# Refining a nanobody against an Acetobacter DUF3293 protein

Our target was a DUF3293 domain-containing protein from Acetobacter.

Target sequence: MGRVRVLSPALFRAYCLTAYRAGALDVRVGRRARNVTERGDIVFLSACNPGGRRYPDRWNGRMMERLSEQLRRYDYIAGEGRLGRWAESLVAARMPLAKSLCLARLFRQNGVVLVRRDQIARLILLR

Starting nanobody, numbered sequentially rather than by an antibody scheme: QVQLQESGGGLVQPGGSLRLSCAASGSISSILLIGWYRQAPGKQREQVATIIANGYTDYADSVKGRFTISRDNAKNTVYLQMNSLKPEDTAVYYCNAYVGLLSAPSDSSWGQGTQVTVSS

Structure prediction before any mutation:
């Protein structure tokens, strides 16, 4: 059970500097999202490296496929988070925040990134 | 799971230097954040220095200007260069990593660490 209780300053910096990209979206936590023209919630979420442990690419690919099965009712596109040479697969999905947090918990993730038109992008952490 | 092994500790006089090594069992370019932490007897473990995937570093105020964190991706090793050591730097030093973007950080077992003792 890997749950973050306190986000360290260094990890928070890493999240804020990470580029969350999917299609035309290029988003940073704490910045206004660009190229968001439609209303509604967009959520970035991943199934990679559950529990914060590094898994092989093929295994992470299978986890992302399982996440996609949970997303079949929603519009989503594949993307990545990138910081320097580090990158990790994720999706951007048009879906309710509450459902996205349930999925993040299911895949042992720390949280999601919430994007809304004309608002700063926010990191939403699981309790 | 990436395994990390600390080394390089020892006994040194005040004003001296040591370089600690954190050798990883896998590629450190796949790790979002690697950090050095320390724990003195009777005190809580504290963050000393961190390096994130784009090379940015952060330091505790007590070590700024004296300690430098760096990494060598080819050797899969992260270093802590400790200069101008003081008795207050005496502690067991640990390295640890956070590998995932939005994944829950594993509070996996801390290693045994490497002892640094600064005394006359």
């Amino acid at each position: 059970m890997g749950r973050v209780r306190v986000l360290s300053p260094a990890l928070f910096r890493a999240y804020c500097l990470t580029a969350y990209r999917a299609g035309a979206l290029d988003v940073r936590v704490g910045r206004r999202a660009r190229n968001v023209t439609e209303r509604g919630d967009i959520v970035f979420l991943s199934a990679c490296n559950p529990g914060g442990r590094r898994y092989p690419d093929r295994w992470n690919g299978r986890m992302m496929e399982r996440l996609s099965e949970q997303l079949r009712r929603y519009d989503y596109i594949a993307g990545e988070g990138r910081l320097g040479r580090w990158a990790e697969s994720l999706v951007a999905a048009r879906m309710p925040l509450a459902k996205s947090l349930c999925l993040a918990r299911l895949f042992r993730q720390n949280g999601v990134v919430l994007v809304r038109r004309d608002q700063i992008a926010r990191l939403i952490l699981l309790r | 799971q990436v395994q990390l092994q600390e080394s390089g500790g020892g006994l040194v006089q005040p004003g001296g230097s040591l370089r600690l090594s954190c050798a990883a069992s896998g590629s450190i370019s796949s790790i979002l954040l690697i950090g050095w932490y320390r724990q003195a007897p009777g005190k809580q473990r504290e963050q000393v220095a961190t390096i994130i995937a784009n090379g940015y570093t952060d330091y505790a105020d007590s070590v700024k200007g004296r300690f430098t964190i760096s990494r060598d991706n080819a050797k899969n090793t992260v270093y802590l260069q400790m200069n101008s050591l003081k008795p207050e730097d005496t502690a067991v030093y640990y390295c640890n990593a956070y590998v995932g973007l939005l994944s829950a950080p594993s509070d996996s077992s801390w290693g045994q660490g490497t002892q640094v003792t600064v005394s006359s």

All structures and outcomes here were computed, not measured, so real binding may differ.

## 1. A53P

We began in the binder's CDR2, and the A53P variant's affinity probably stayed level with the running best. Proline rested against the target's Leu83 and Trp86, just as alanine had. Nearby, binder Tyr56 gained a hydrogen bond to target Arg13, while binder Ile52 lost touch with Arg13 and Ala14. Either small, nonpolar residue seemed to serve, and we stayed with the starting design.

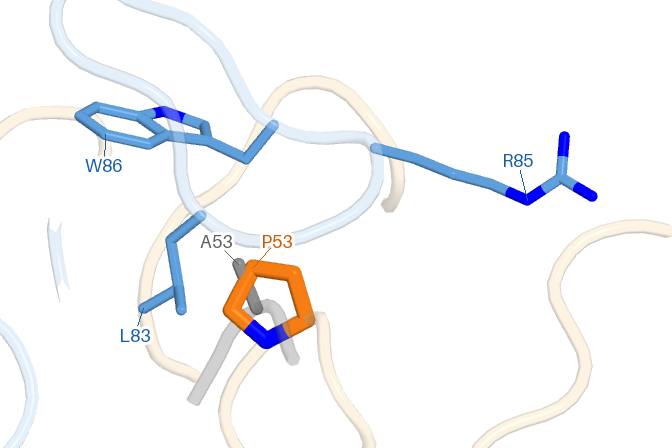
A53P beside target Leu83, Arg85 and Trp86, with the old side chain in gray, the new one in orange and target residues in blue. In every panel, a dashed line is a polar contact in that particular model; the description keeps to bonds found in a majority of the models.

## 2. I52S and L102F

Our calculations indicated that I52S in CDR2, together with L102F in CDR3, disfavored complex formation. Ile52 had covered the target's Arg13, Ala14 and Leu83, whereas serine only grazed Leu83. Leu102 had made backbone hydrogen bonds with target Asn110 and Gly111. Phenylalanine kept the Asn110 bond and settled against a largely hydrophobic patch including Tyr20, Phe44 and Val113. We could not assign the loss to either swap alone, and neither was kept.

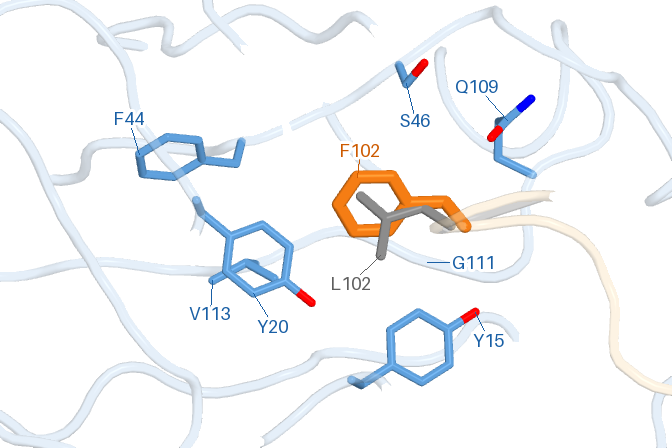
L102F with target Tyr20, Phe44, Gln109 and Val113.

## 3. L102N

L102N was predicted to make binding stronger. Where leucine had bonded only through its backbone, asparagine used its side chain to hydrogen-bond to the backbone of target Asn49, Arg108 and Asn110, and it leaned on Gln109. An amide can both donate and accept hydrogen bonds, which plausibly suited these target loops. This candidate became the running best.

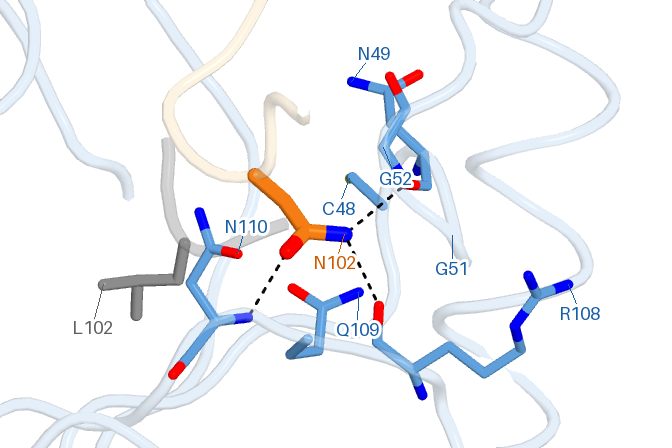
L102N among target Asn49, Arg108, Gln109 and Asn110.

## 4. L101I

One step back along CDR3, the L101I variant's affinity probably sank below the running best. Leucine had nestled among the target's Ala14, Tyr15, Thr18, Tyr20 and Trp86. Isoleucine no longer reached Thr18 or Tyr20, and binder Asn102 lost its side-chain bonds to the target backbone. Notice that these residues are isomers: simply branching closer to the backbone apparently spoiled the fit. Leucine stayed.

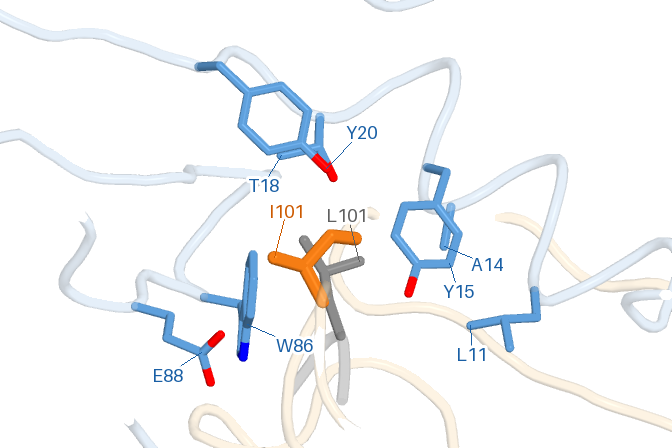
L101I with target Tyr15, Thr18, Tyr20 and Trp86.

## 5. I31D

Turning to CDR1, our calculations indicated that I31D worked against complex formation. Isoleucine had only brushed target Trp86, while aspartate formed a salt bridge with target Arg54. So why the decline? The contacts did not explain it, although an exposed salt bridge often fails to repay the cost of stripping water from its charges. We kept isoleucine.

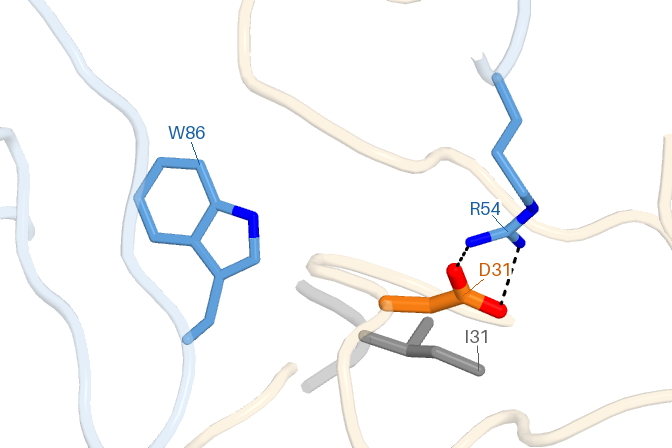
I31D near target Arg54 and Trp86.

## 6. V99L

V99L, in CDR3, was expected to make binding no different. Both residues lay against target Arg54 and made a backbone hydrogen bond to Trp86. That bond needs no particular side chain, and the extra carbon found no new partner, which may explain the tie. Valine remained.

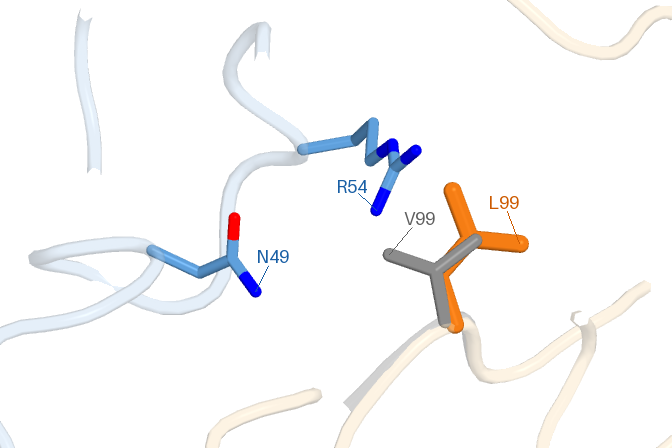
V99L beside target Asn49 and Arg54.

## 7. L101R

The L101R variant's affinity probably fell far below the running best. Arginine retained leucine's contacts with target Tyr15, Tyr20 and Trp86 and added a salt bridge to Glu88. However, it gave up Ala14 and Thr18, and binder Asn102 exchanged its bond to target Arg108 for one to Cys48. A long, charged side chain likely fitted this aromatic pocket poorly, even with an acidic partner available. The swap was dropped.

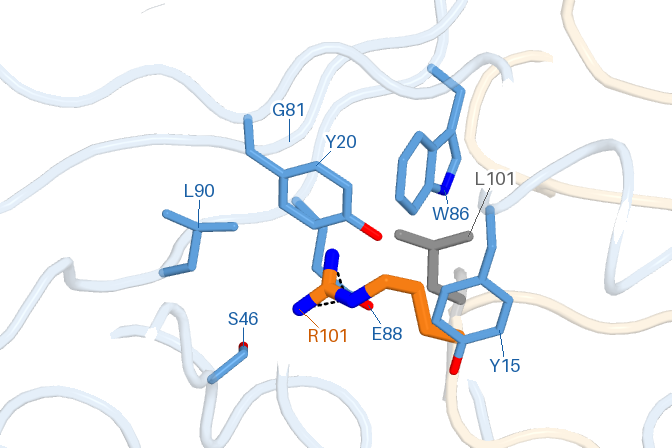
L101R with target Tyr15, Tyr20, Trp86 and Glu88.

## 8. L33V and S103G

Our calculations indicated that L33V in CDR1, combined with S103G in CDR3, favored complex formation. Valine touched target Ala10 as leucine had, and glycine preserved serine's backbone bond to target Asn110. Elsewhere, binder Leu101 slipped away from target Thr18. These contacts offered no clear reason for the gain, and this candidate could not separate the swaps. Both entered the running best.

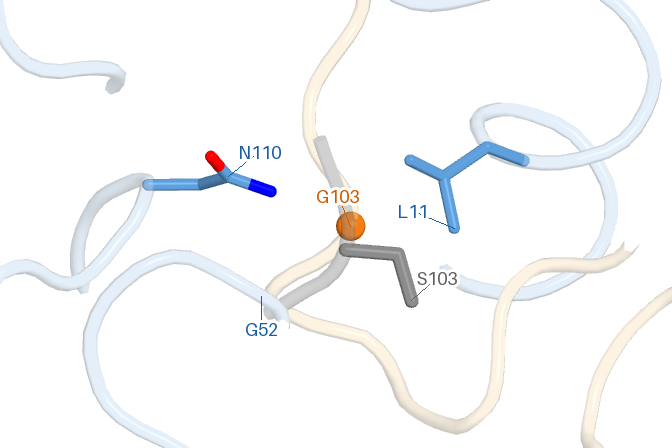
S103G with target Leu11, Gly52 and Asn110.

## 9. N102L

Restoring leucine with N102L was predicted to make binding much weaker. Asparagine had tied CDR3 to the backbone of target Asn49, Gly52, Arg108 and Asn110. Leucine instead lay against target Tyr20, Leu45 and Leu90, the binder shifted its pose, and its Leu101 lost a backbone bond to Asn110. This supported the idea that the amide anchored the loop in a way hydrophobic packing could not replace. Asparagine stayed.

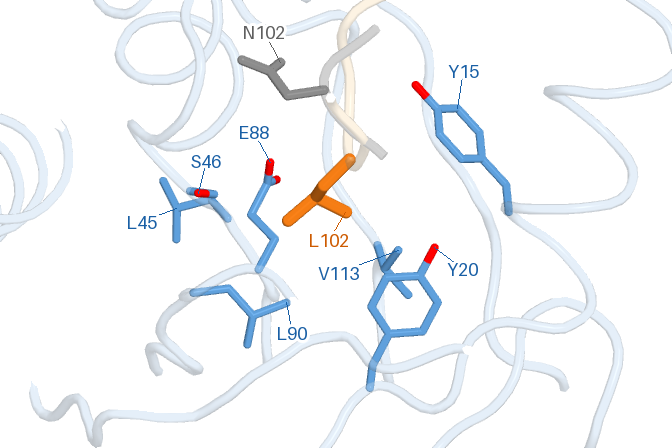
N102L near target Tyr20, Leu45 and Leu90, with the old binder laid onto the new pose.

## 10. N54S and L101K

With N54S in CDR2 and L101K in CDR3, affinity probably dropped far below the running best. Beforehand, Asn54 had rested on target Leu83, and Leu101 on Tyr15, Tyr20 and Trp86. Afterward, the complex could not be modelled reliably, so we had no new contacts to interpret. A charge in the aromatic pocket was a reasonable suspect, but this pair could not establish that. Both swaps were discarded.

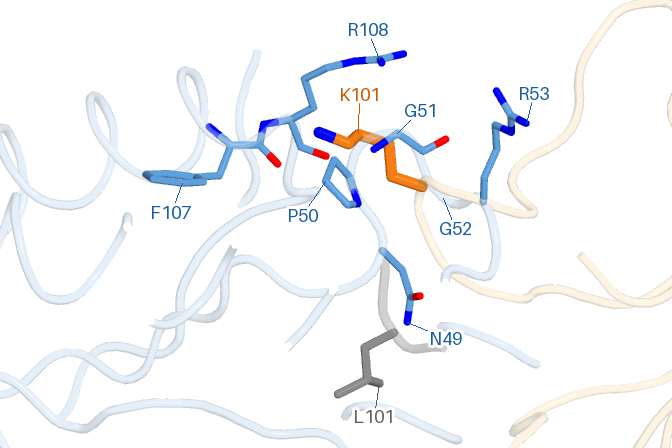
L101K laid onto the earlier design's pose, with target Asn49, Pro50, Phe107 and Arg108.

## 11. L101F

Our calculations indicated that L101F strongly disfavored complex formation. Phenylalanine kept leucine's contacts with target Tyr15, Tyr20 and Trp86 and also reached Thr18 and Glu88, but binder Asn102 lost its bond to target Arg108. You might expect a ring to suit aromatic neighbors, yet its bulk may have nudged the loop out of place. We retained leucine.

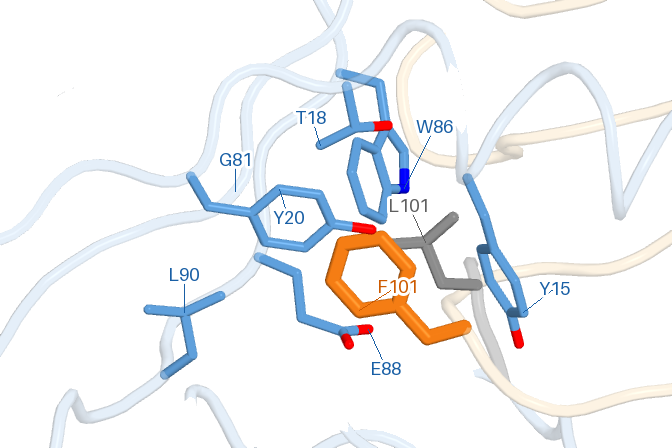
L101F among target Tyr15, Thr18, Tyr20, Trp86 and Glu88.

## 12. L101K

L101K alone was predicted to make binding far weaker. Lysine touched the same target aromatics as leucine, with no salt bridge to offset its charge. Binder Asn102 again let go of target Arg108, bonding to Cys48 and Gln109 instead, and binder Ile52 lost target Ala14. Lysine was thus enough for a large predicted loss without N54S, perhaps because both its length and charge mismatched the pocket. It was not kept.

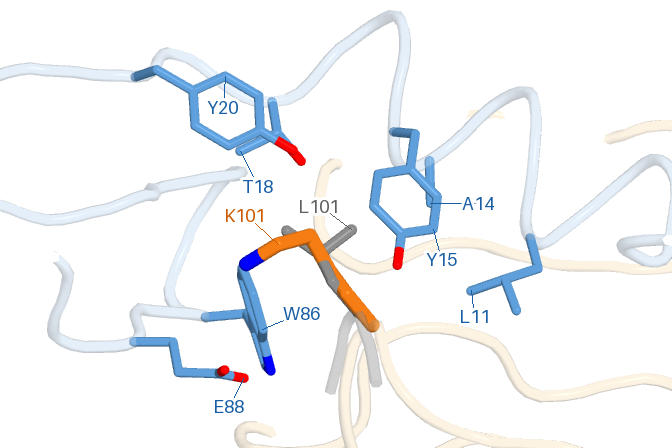
L101K with target Tyr15, Tyr20, Trp86 and Glu88.

## 13. S29Y

Back in CDR1, the S29Y variant's affinity probably matched the running best. Serine had touched target Arg85, and tyrosine added a hydrogen bond to that same residue. Water can satisfy such groups too, so the bond may have brought little net benefit. Serine remained.

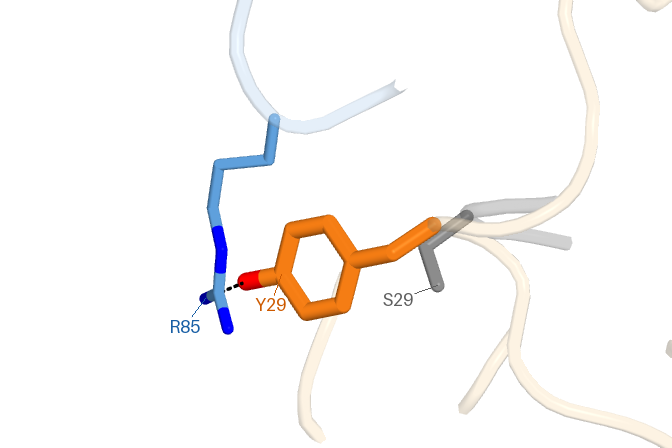
S29Y beside target Arg85.

## 14. L32Y

Our calculations indicated that L32Y, also in CDR1, hindered complex formation. Leucine had sat against target Ala14, Leu83 and Trp86. Tyrosine kept these, extended to Leu11 and Tyr15, and hydrogen-bonded to Thr18 and the backbone of Ala14 and Tyr15. The richer contacts did not account for the decline, though crowding or the cost of burying a hydroxyl might have. We stayed with leucine.

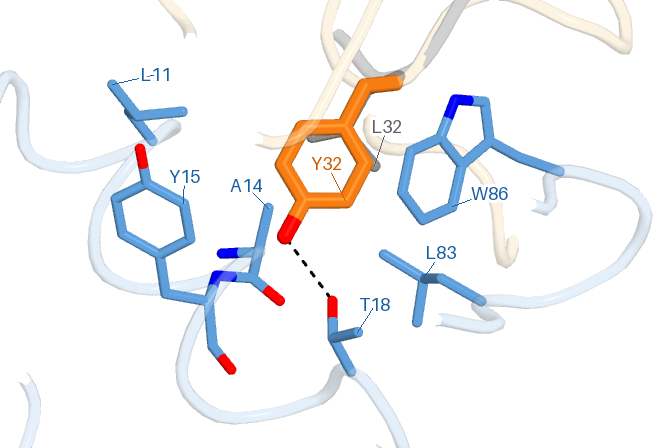
L32Y with target Ala14, Tyr15, Thr18 and Trp86.

## 15. N54G

N54G, in CDR2, was expected to make binding stronger. Asparagine had pressed on target Leu83, while glycine only skimmed Leu83 and Gly84. The new contacts appeared elsewhere: binder Ile52 reached target Ala10, the backbone of binder Thr57 bonded to Arg13, and binder Tyr98 met Ser8. Removing the side chain may have let CDR2 settle against the target's helix. This candidate became the running best.

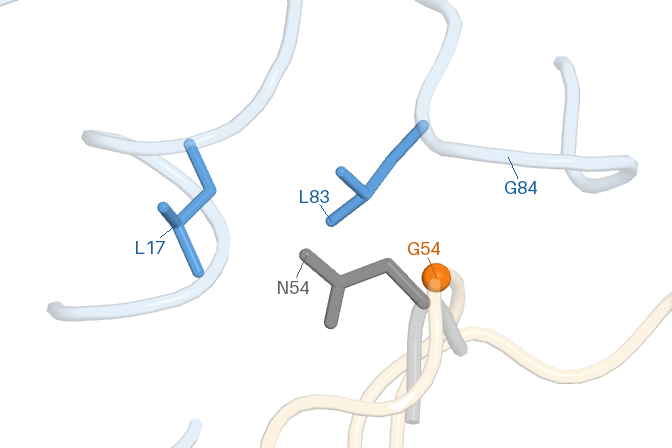
N54G near target Leu17, Leu83 and Gly84.

## 16. G54L and L101F

With G54L and L101F together, affinity probably sank far below the running best. Gly54 had lain lightly by target Leu83 and Gly84, and Leu101 had occupied the aromatic pocket, but the variant gave no trustworthy pose. Since L101F had already fared badly alone, we could not judge leucine at position 54. Neither swap was carried forward.

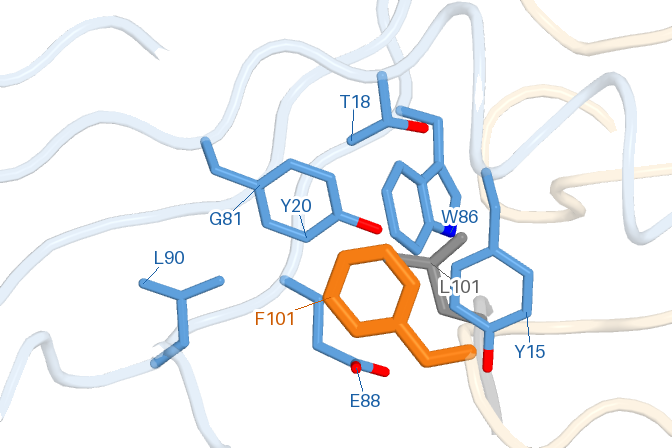
L101F with target Tyr15, Tyr20 and Trp86.

## 17. G103S

Our calculations indicated that restoring serine with G103S was neutral toward complex formation. Both residues bonded to target Asn110 through their backbone, although binder Ile52 lost its contact with target Ala10. This hinted that L33V had driven the gain in candidate 8, with the caveat that position 54 had changed since then. Glycine stayed.

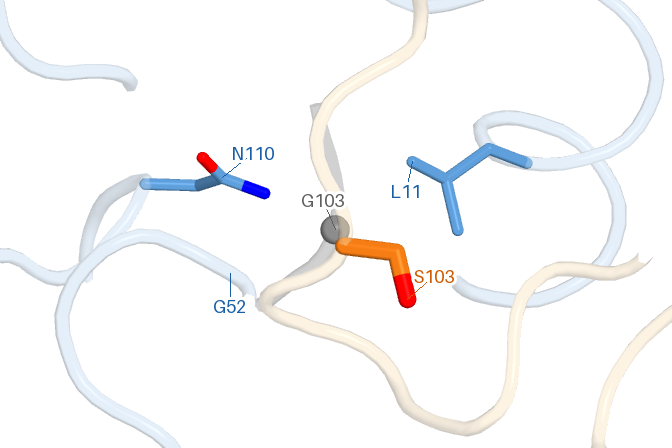
G103S with target Leu11, Gly52 and Asn110.

## 18. L101I

On this updated background, L101I was predicted to make binding much weaker. Isoleucine held on to target Tyr15 and Trp86 but again missed Tyr20, and the backbone bond to Glu88 disappeared. Binder Ala53 also lost target Trp86, while binder Asp58 gained a salt bridge with Arg13. Once more, the pocket appeared to prefer leucine's shape, and the running best was unchanged.

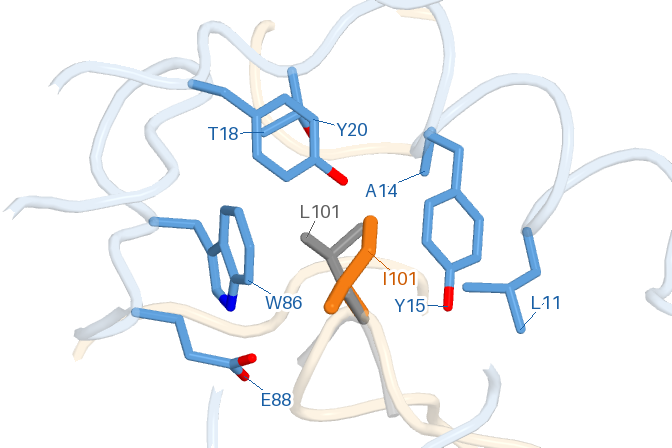
L101I among target Tyr15, Tyr20, Trp86 and Glu88.

## What this target wanted

The overall best was candidate 15, carrying L33V, N54G, L102N and S103G. It had a confidently modelled interface and was predicted to bind far better than the starting nanobody.

Final sequence: QVQLQESGGGLVQPGGSLRLSCAASGSISSILVIGWYRQAPGKQREQVATIIAGGYTDYADSVKGRFTISRDNAKNTVYLQMNSLKPEDTAVYYCNAYVGLNGAPSDSSWGQGTQVTVSS

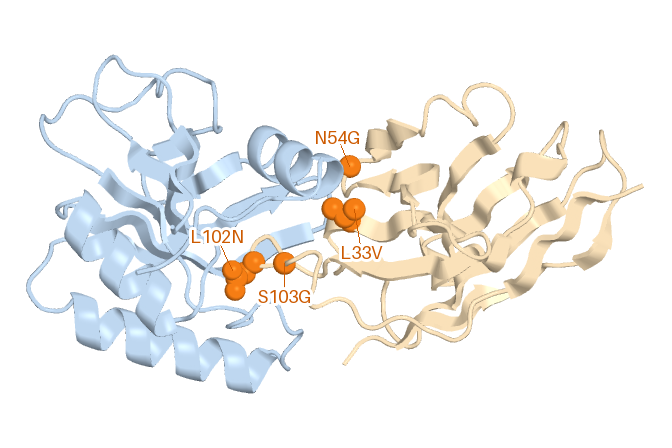
The final complex, with the target in pale blue, the binder in pale orange and side chains that differ from the start as orange spheres.

So what should you take away? Above all, the predictions favored a pair of neighbors in CDR3. Position 101 needed leucine, fitted among the target's Tyr15, Tyr20 and Trp86. Position 102 did best with asparagine, whose amide bonded to the target backbone at Asn49, Arg108 and Asn110.

Around that pair, the predictions favored modest hydrophobic side chains: binder Leu32 on target Ala14 and Trp86, Val33 on Ala10, and Ile52 along the helix from Ala10 to Ala14, although the last two were never varied alone. Glycine was preferred to asparagine at binder position 54, while positions 29, 53, 99 and 103 tolerated the alternatives tried.

The predictions argued against isoleucine, phenylalanine, lysine or arginine at 101, leucine at 102, tyrosine at 32 and aspartate at 31. Added salt bridges and larger rings did not raise predicted affinity, so the designs to favor here were those with closely fitting side chains and an intact network of hydrogen bonds to the target's backbone.